The target is an ArsR family transcriptional regulator from Aeromicrobium, or possibly one domain of it. The binding site spans two helical stretches and the loop between them, with a nearby strand at its edge. The binder is an antibody Fv, whose VH and VL chains are each numbered sequentially rather than by an antibody scheme.

Target sequence: MELDDAILHALADGGREPQLVAEAVGAPLDDVRARLSILEAAGAVVSVELPSQPPRQQYRLTASAD

Starting Fv: VH: QVQLKQSGAELVRPGASVKLSCKASGYTFTFRISNWLKKRPGQGLEWIARIIVNFGLAYYNENFKDKATLTAEKSSSNVYMQLSSLTSEDSAVYFCARRLRDIEFEQGSEYAVWGTGTTVTVSS VL: DIVMTQSQKFMSTSGGDRVSITCKTSQNVHNRLAWFQQKPGQSPKLLIYSASNRATGVSDRFTGSGSGTEFIFTISYAQSEDLADYFCHQSFKVRRTFGAGTKLELK

In silico complex, binder last:
Amino acid sequence: MELDDAILHALADGGREPQLVAEAVGAPLDDVRARLSILEAAGAVVSVELPSQPPRQQYRLTASAD
Amino acid sequence: QVQLKQSGAELVRPGASVKLSCKASGYTFTFRISNWLKKRPGQGLEWIARIIVNFGLAYYNENFKDKATLTAEKSSSNVYMQLSSLTSEDSAVYFCARRLRDIEFEQGSEYAVWGTGTTVTVSS
Amino acid sequence: DIVMTQSQKFMSTSGGDRVSITCKTSQNVHNRLAWFQQKPGQSPKLLIYSASNRATGVSDRFTGSGSGTEFIFTISYAQSEDLADYFCHQSFKVRRTFGAGTKLELK
């Protein structure tokens, strides 16, 4: 899952909207959106709704506590 | 208070492998990102790879994909980089660098703390 | 790869003067641009991150500005302790890249 690894590393630098994730990893936005949905279902990332009009989604790595 | 202790200098033969270590000590174990970088005389810094310690997940510069392997040992606060099939071009100072902060506060500070570097010399 | 270009390899100071170093990037890096200082035999030191934010403990003599593809690092009045290599770094792409550096020397 090289794309998944790149997405996780792009988000390790802070939350990003899906378009910025796609730019950071150099992959098509549709592919990145699909992988973000899967990674969210797996608990690796979370989406956050930014306060804007219209609302915008930003993804972040799931905070981890040991 | 956070310190990165890197393993000592290495003198190695061509074709050998070496495993470099970087140990975080001080206040917190929650470092998420650890980077490795290469510096040769007369050349700029090169980014080798980084590891998200929480996930044990490394991502590599394509130029180092067959050269470097990163691992993390959470229980000992160590991150390791193994360099394989050494040649004279691998002679360099290798730095580790880590971020102190949680991702929610700030982007781009992943190099806030640096180790002192490990010199690797590959004999001819 | 995003190519980071620092057009001057060397710069000279007489002390007390304003020194500015430019970093141009081959692609938009937004604000994900950092500046480092490195003295011989030492580890690099982070001075500026996110284009314009000073790292903890860094003198306000050091400033950064710019966005996108052109960035400027400024020392408002250079001191002898500022004689070092300075280089930019982008963290927008997962694959990080560095500028080749600019050496600040005494005139």

All structures here are computed, and every effect on binding is a prediction drawn from them rather than a measurement. Each mutant is made from, and compared with, the best design so far, called the parent. Antibody residues carry a VH or VL label, while unlabelled residues belong to the target.

## VL R32Y

Q: VL R32, in CDR-L1, sits close to the target's R16, which is also positively charged. What happens with tyrosine in its place?

A: The replacement is expected to enhance affinity. The tyrosine packs against R16, and VL H30 gains contact with L20, though VL V94 loses a backbone hydrogen bond to A24. The likely benefit is that repulsion between arginines gives way to a neutral ring, a good surface for an arginine to lie against. This mutant becomes the parent.

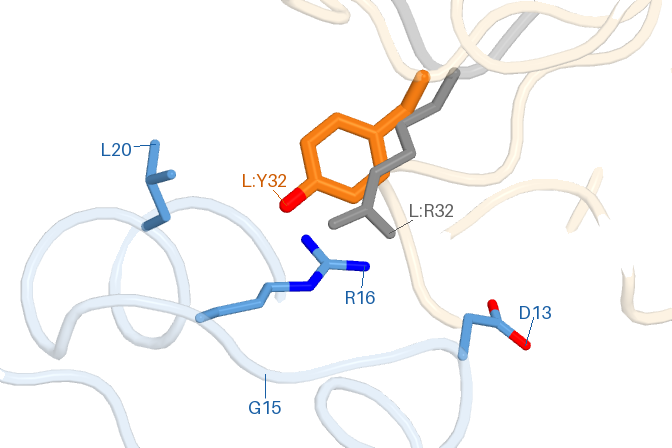
VL R32Y near D13, R16 and L20, with the old side chain in gray, the new one in orange and target residues in blue. The close-ups each come from a single predicted structure, whose polar contacts are dashed; some don't hold up in repeat predictions, and the text doesn't count them.

## VH L57Y

Q: VH L57, in CDR-H2, rests on the helical residues D5, L8 and H9, and its backbone hydrogen bonds to H9. How does tyrosine fare here?

A: This mutant is expected to have reduced affinity. Tyrosine still reaches D5 and L8, but both the packing and the hydrogen bond with H9 disappear, and VH I52 comes away from A12. A rigid ring may fit this patch of helix less well than a branched leucine. The parent stays.

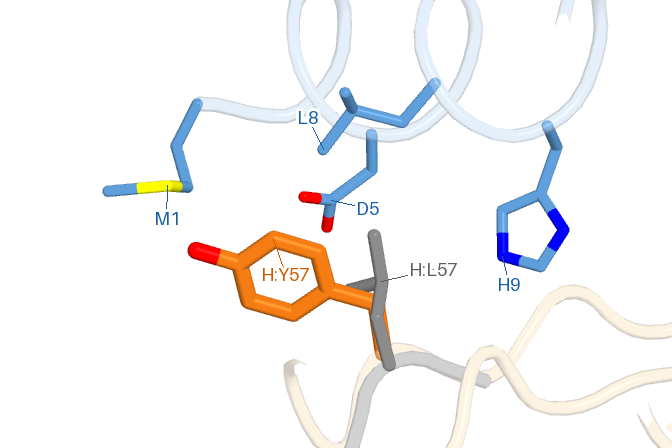
VH L57Y beside D5, L8 and H9.

## VH F105S

Q: VH F105, in CDR-H3, lies against V48 and R60. What does shrinking it to serine do?

A: Little change in affinity is expected. Serine makes no lasting contact with the target, which suggests that the ring's contacts outside the main site contribute little in this parent. Phenylalanine is retained.

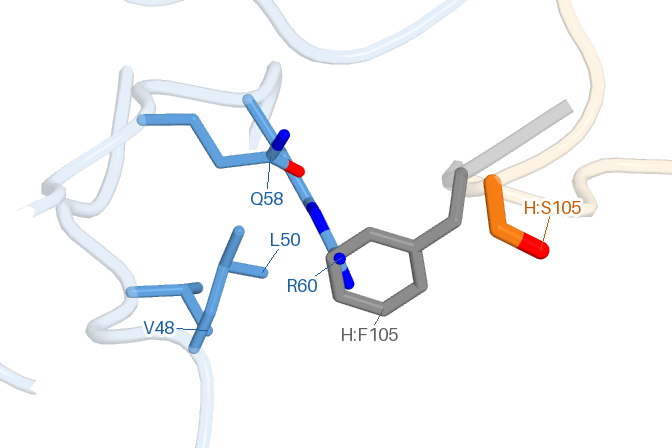
VH F105S with V48, L50, Q58 and R60.

## VH I52L, R99E and L100D

Q: VH I52, in CDR-H2, touches L8, H9, A12 and L61. In CDR-H3, VH R99 hydrogen bonds to the backbone of A12 and D13 and packs on D13, while VH L100 has no steady contact. What if they become leucine, glutamate and aspartate together?

A: The combination is expected to enhance affinity. VH L52 keeps L8, H9 and A12 but releases L61, and neither acidic residue holds on to the target. Elsewhere, VH Q107 forms a backbone hydrogen bond with D13, VH F105 leaves R60 for A12 and L61, and VH I33 loses A12. CDR-H3 may be settling into a better position, but no single replacement can take the credit. All three pass into the new parent.

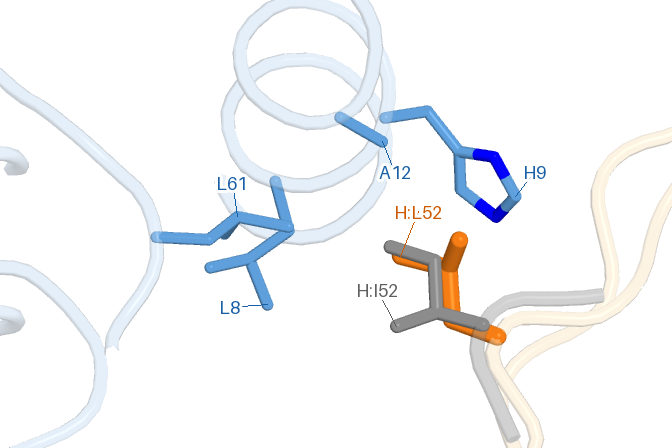
VH I52L among L8, H9, A12 and L61.

## VL S91L

Q: VL S91, in CDR-L3, hydrogen bonds to R16 through its backbone. Does a leucine side chain make a difference?

A: Affinity is expected to stay about the same. The bond to R16 persists, probably because it needs only the main chain, and leucine adds no contact. The parent keeps its serine.

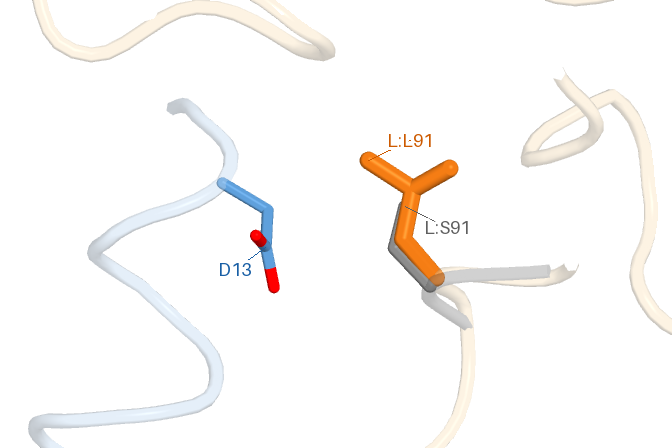
VL S91L near D13.

## VH L52F and F55Y with VL S91F

Q: VH L52 contacts L8, H9 and A12, its CDR-H2 neighbour VH F55 touches L8, A44 and L61, and VL S91 has its backbone bond to R16. How do phenylalanine, tyrosine and phenylalanine, respectively, perform?

A: Together they are expected to reduce affinity. VH F52 adds L61 to its contacts and VL F91 adds D13, but VH Y55 no longer sits steadily on the target. The larger ring at VH 52 might crowd its neighbour, or the new hydroxyl at VH 55 might suit the hydrophobic patch poorly. This mutant cannot separate the causes, and none of its replacements is kept.

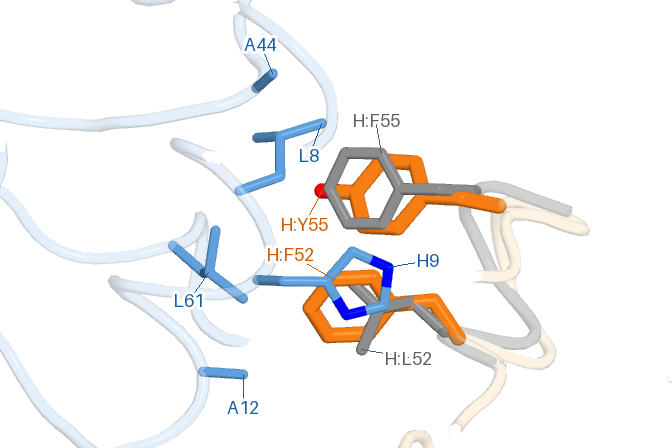
VH L52F and F55Y with L8, H9, A12, A44 and L61.

## VH L52W

Q: What if VH L52, seated on L8, H9 and A12, is replaced by tryptophan with no other change?

A: A large reduction in affinity is expected. Tryptophan gives up H9 and A12 and lies against L8, L61 and A65. VH F55 loses L8 and L61, and VH L57 loses L8 too. Fresh contacts, including a hydrogen bond from VH N54 to the backbone of A65, apparently do not compensate. The bulky ring seems to disrupt how CDR-H2 as a whole meets the helix, and leucine stays.

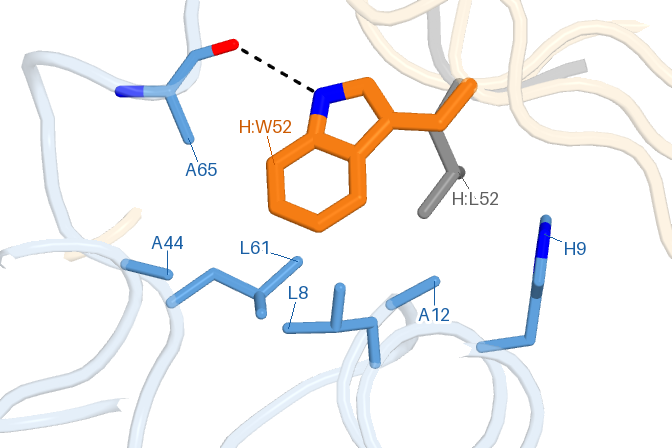
VH L52W with L8, H9, A12, A44, L61 and A65.

## VL S91Q

Q: VL S91 meets R16 through a backbone hydrogen bond. What about glutamine, a longer polar residue?

A: The expected affinity is essentially unchanged. Like leucine, glutamine preserves the bond and adds nothing, supporting the idea that this position works through its main chain. Serine remains.

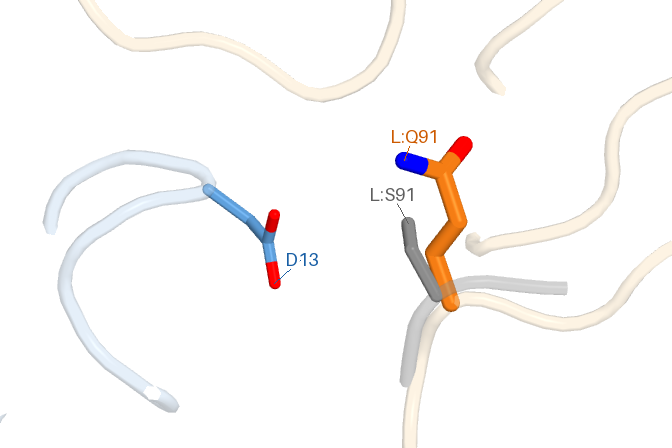
VL S91Q near D13.

## VL F92L

Q: VL F92, in CDR-L3, packs against E23 and A24 on the second helical stretch, and its backbone bonds to R16. What follows from a switch to leucine?

A: Leucine is expected to enhance affinity. It keeps the R16 bond but drops the packing on E23 and A24. Around it, VL V94 regains its backbone hydrogen bond with A24 and VL Y32 reaches L20. Farther off, VH I33 returns to A12, while VH L52 loses L8 and VH F105 loses A12. The smaller side chain plausibly lets the VL loops settle more snugly, which may be worth more than the ring's own contacts. This mutant is the new parent.

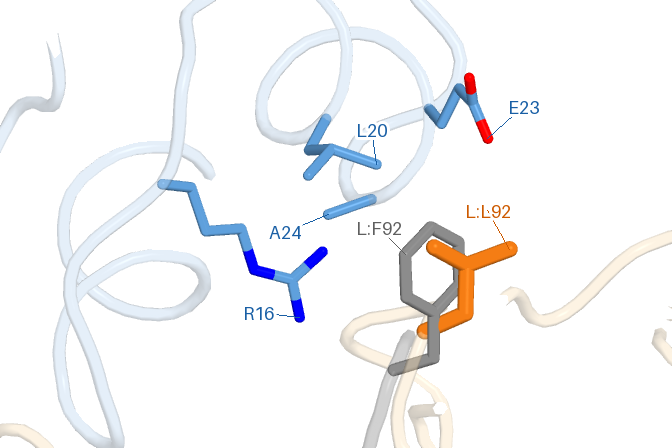
VL F92L with R16, L20, E23 and A24.

## VH A58P

Q: VH A58, in CDR-H2, only grazes H9. How does proline, which restricts the backbone, affect things?

A: No appreciable shift in affinity is expected. Proline also just brushes H9, and VH L52 recovers its contact with L8. The loop seems to accommodate proline without benefiting, so alanine is kept.

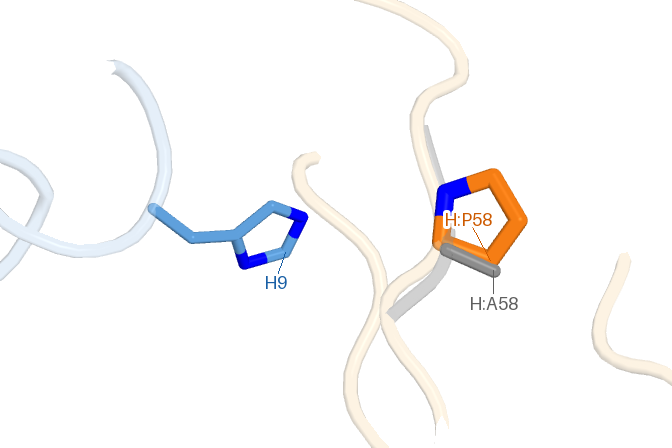
VH A58P next to H9.

## VH I33A

Q: VH I33, in CDR-H1, leans on A12 and D13. What is the effect of trimming it to alanine?

A: The mutant is expected to bind about as well as the parent. Alanine makes no steady contact with the target, so the isoleucine's packing appears dispensable. The replacement is not carried forward.

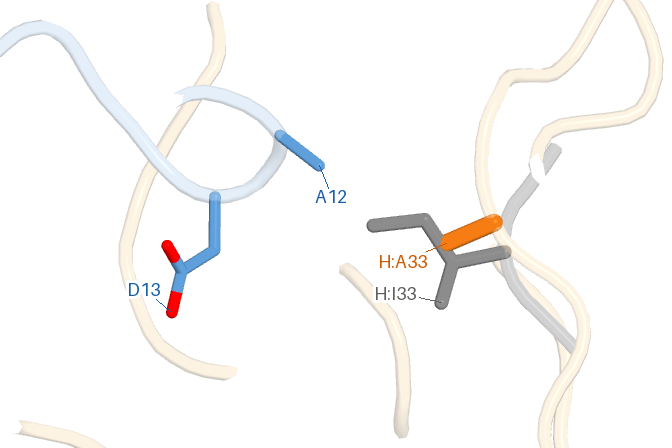
VH I33A beside A12 and D13.

## VL N53T

Q: VL N53, in CDR-L2, has no consistent contact with the target. Does threonine change anything?

A: This replacement is expected to leave affinity much as it is. Threonine does not engage the target either, presumably because the position is too far away. The parent is unchanged.

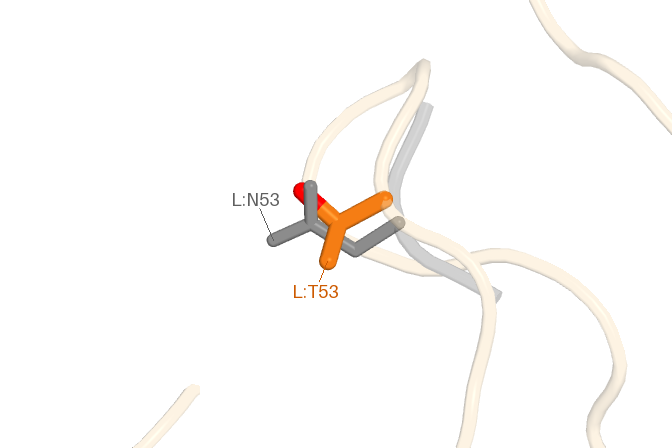
VL N53T, with no target residue close enough to be drawn.

## VL V94R

Q: VL V94, in CDR-L3, touches H9, A10 and A24, and shares a backbone hydrogen bond with A24. How does arginine do there?

A: Arginine is expected to reduce affinity. It packs on A6 and H9 but loses A10 and A24, including the hydrogen bond, and VH Y59 loses A6. Compact valine bridges the two helical stretches, and a long, charged side chain probably cannot nestle among those small alanines. Valine stays.

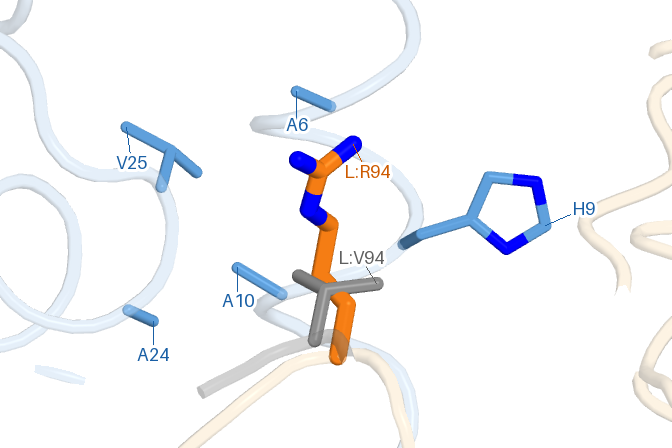
VL V94R with A6, H9, A10, A24 and V25.

## VL H30V

Q: VL H30, in CDR-L1, packs on L20 and E23 and hydrogen bonds to E23. What happens when it becomes valine?

A: Reduced affinity is expected. Valine hardly reaches L20 and loses E23 altogether. VL Y32 also comes off L20, and the backbone bond between VH Q107 and D13 is lost. The simplest reading is that valine is too short and has no polar group to offer the glutamate. The parent keeps histidine.

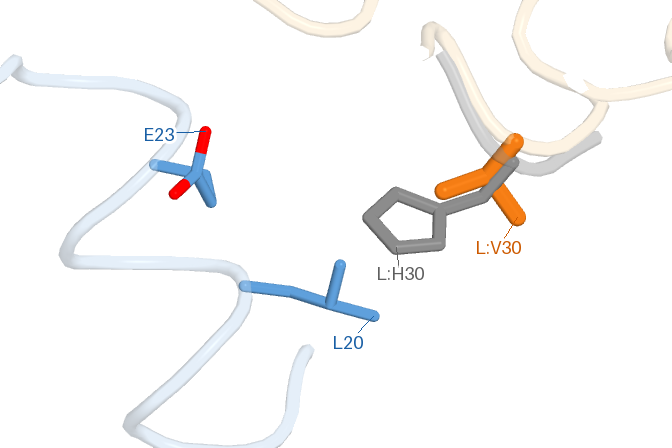
VL H30V near L20 and E23.

## VH L57F

Q: VH L57 covers D5, L8 and H9, with a backbone bond to H9. How does phenylalanine, a ring without tyrosine's hydroxyl, compare?

A: The replacement is expected to reduce affinity. The bond to H9 survives, but only L8 remains as a packing partner, and the contacts of VH Q107 with D13 and VL Y32 with L20 disappear. Since both rings lose packing on H9, the problem is probably their shape rather than the hydroxyl. Leucine is retained.

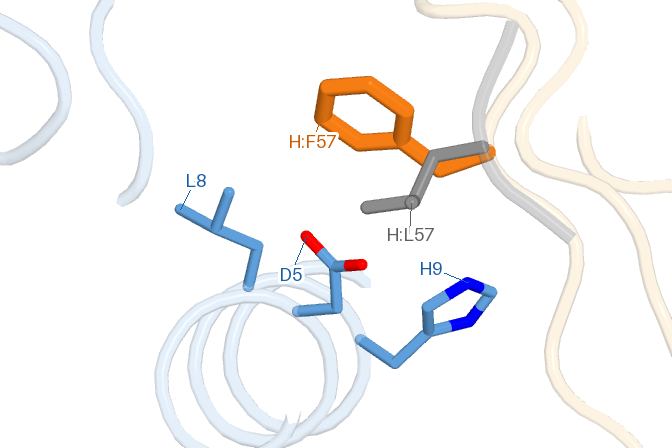
VH L57F beside D5, L8 and H9.

## What this target wants from a binder

The best design carries VH I52L, R99E and L100D with VL R32Y and F92L. It is expected to bind far more strongly than the starting Fv, and its interface is modelled with confidence.

Final Fv: VH: QVQLKQSGAELVRPGASVKLSCKASGYTFTFRISNWLKKRPGQGLEWIARILVNFGLAYYNENFKDKATLTAEKSSSNVYMQLSSLTSEDSAVYFCAREDRDIEFEQGSEYAVWGTGTTVTVSS VL: DIVMTQSQKFMSTSGGDRVSITCKTSQNVHNYLAWFQQKPGQSPKLLIYSASNRATGVSDRFTGSGSGTEFIFTISYAQSEDLADYFCHQSLKVRRTFGAGTKLELK

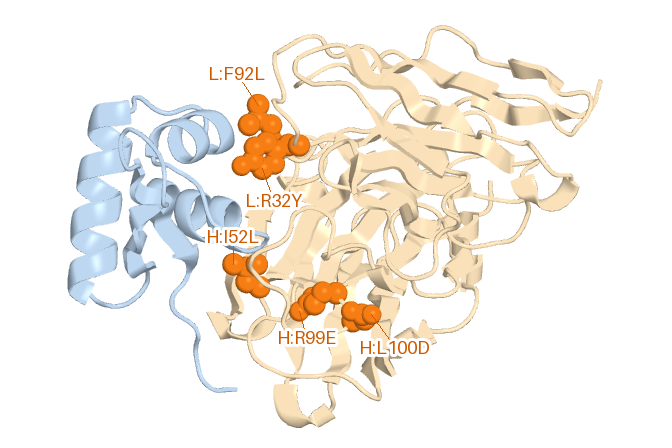
The final complex, with the target in pale blue, the binder in pale orange and side chains that differ from the start as orange spheres.

On the first helical stretch, the predictions favor medium-sized aliphatic side chains: VH L52 against H9 and A12, and VH L57 against D5, L8 and H9. VH R50 and VH Y59 also hold H9, though neither was varied. In the target's loop, D13 takes a salt bridge from VL R96 and a backbone bond from VH Q107. R16 bonds to the backbone of VL 91 and VL 92, and is better served by tyrosine than arginine at VL 32.

On the second helical stretch, the models favor a side chain that can reach and hydrogen bond to E23, as VL H30 does. They also prefer compact valine at VL 94 and leucine over phenylalanine at VL 92, which together preserve the backbone bond to A24. The replacements tried singly at VH 33, 58 and 105 and at VL 53 and 91 make little predicted difference. The predictions argue against aromatic rings at VH 57, tryptophan at VH 52, arginine at VL 94 and valine at VL 30.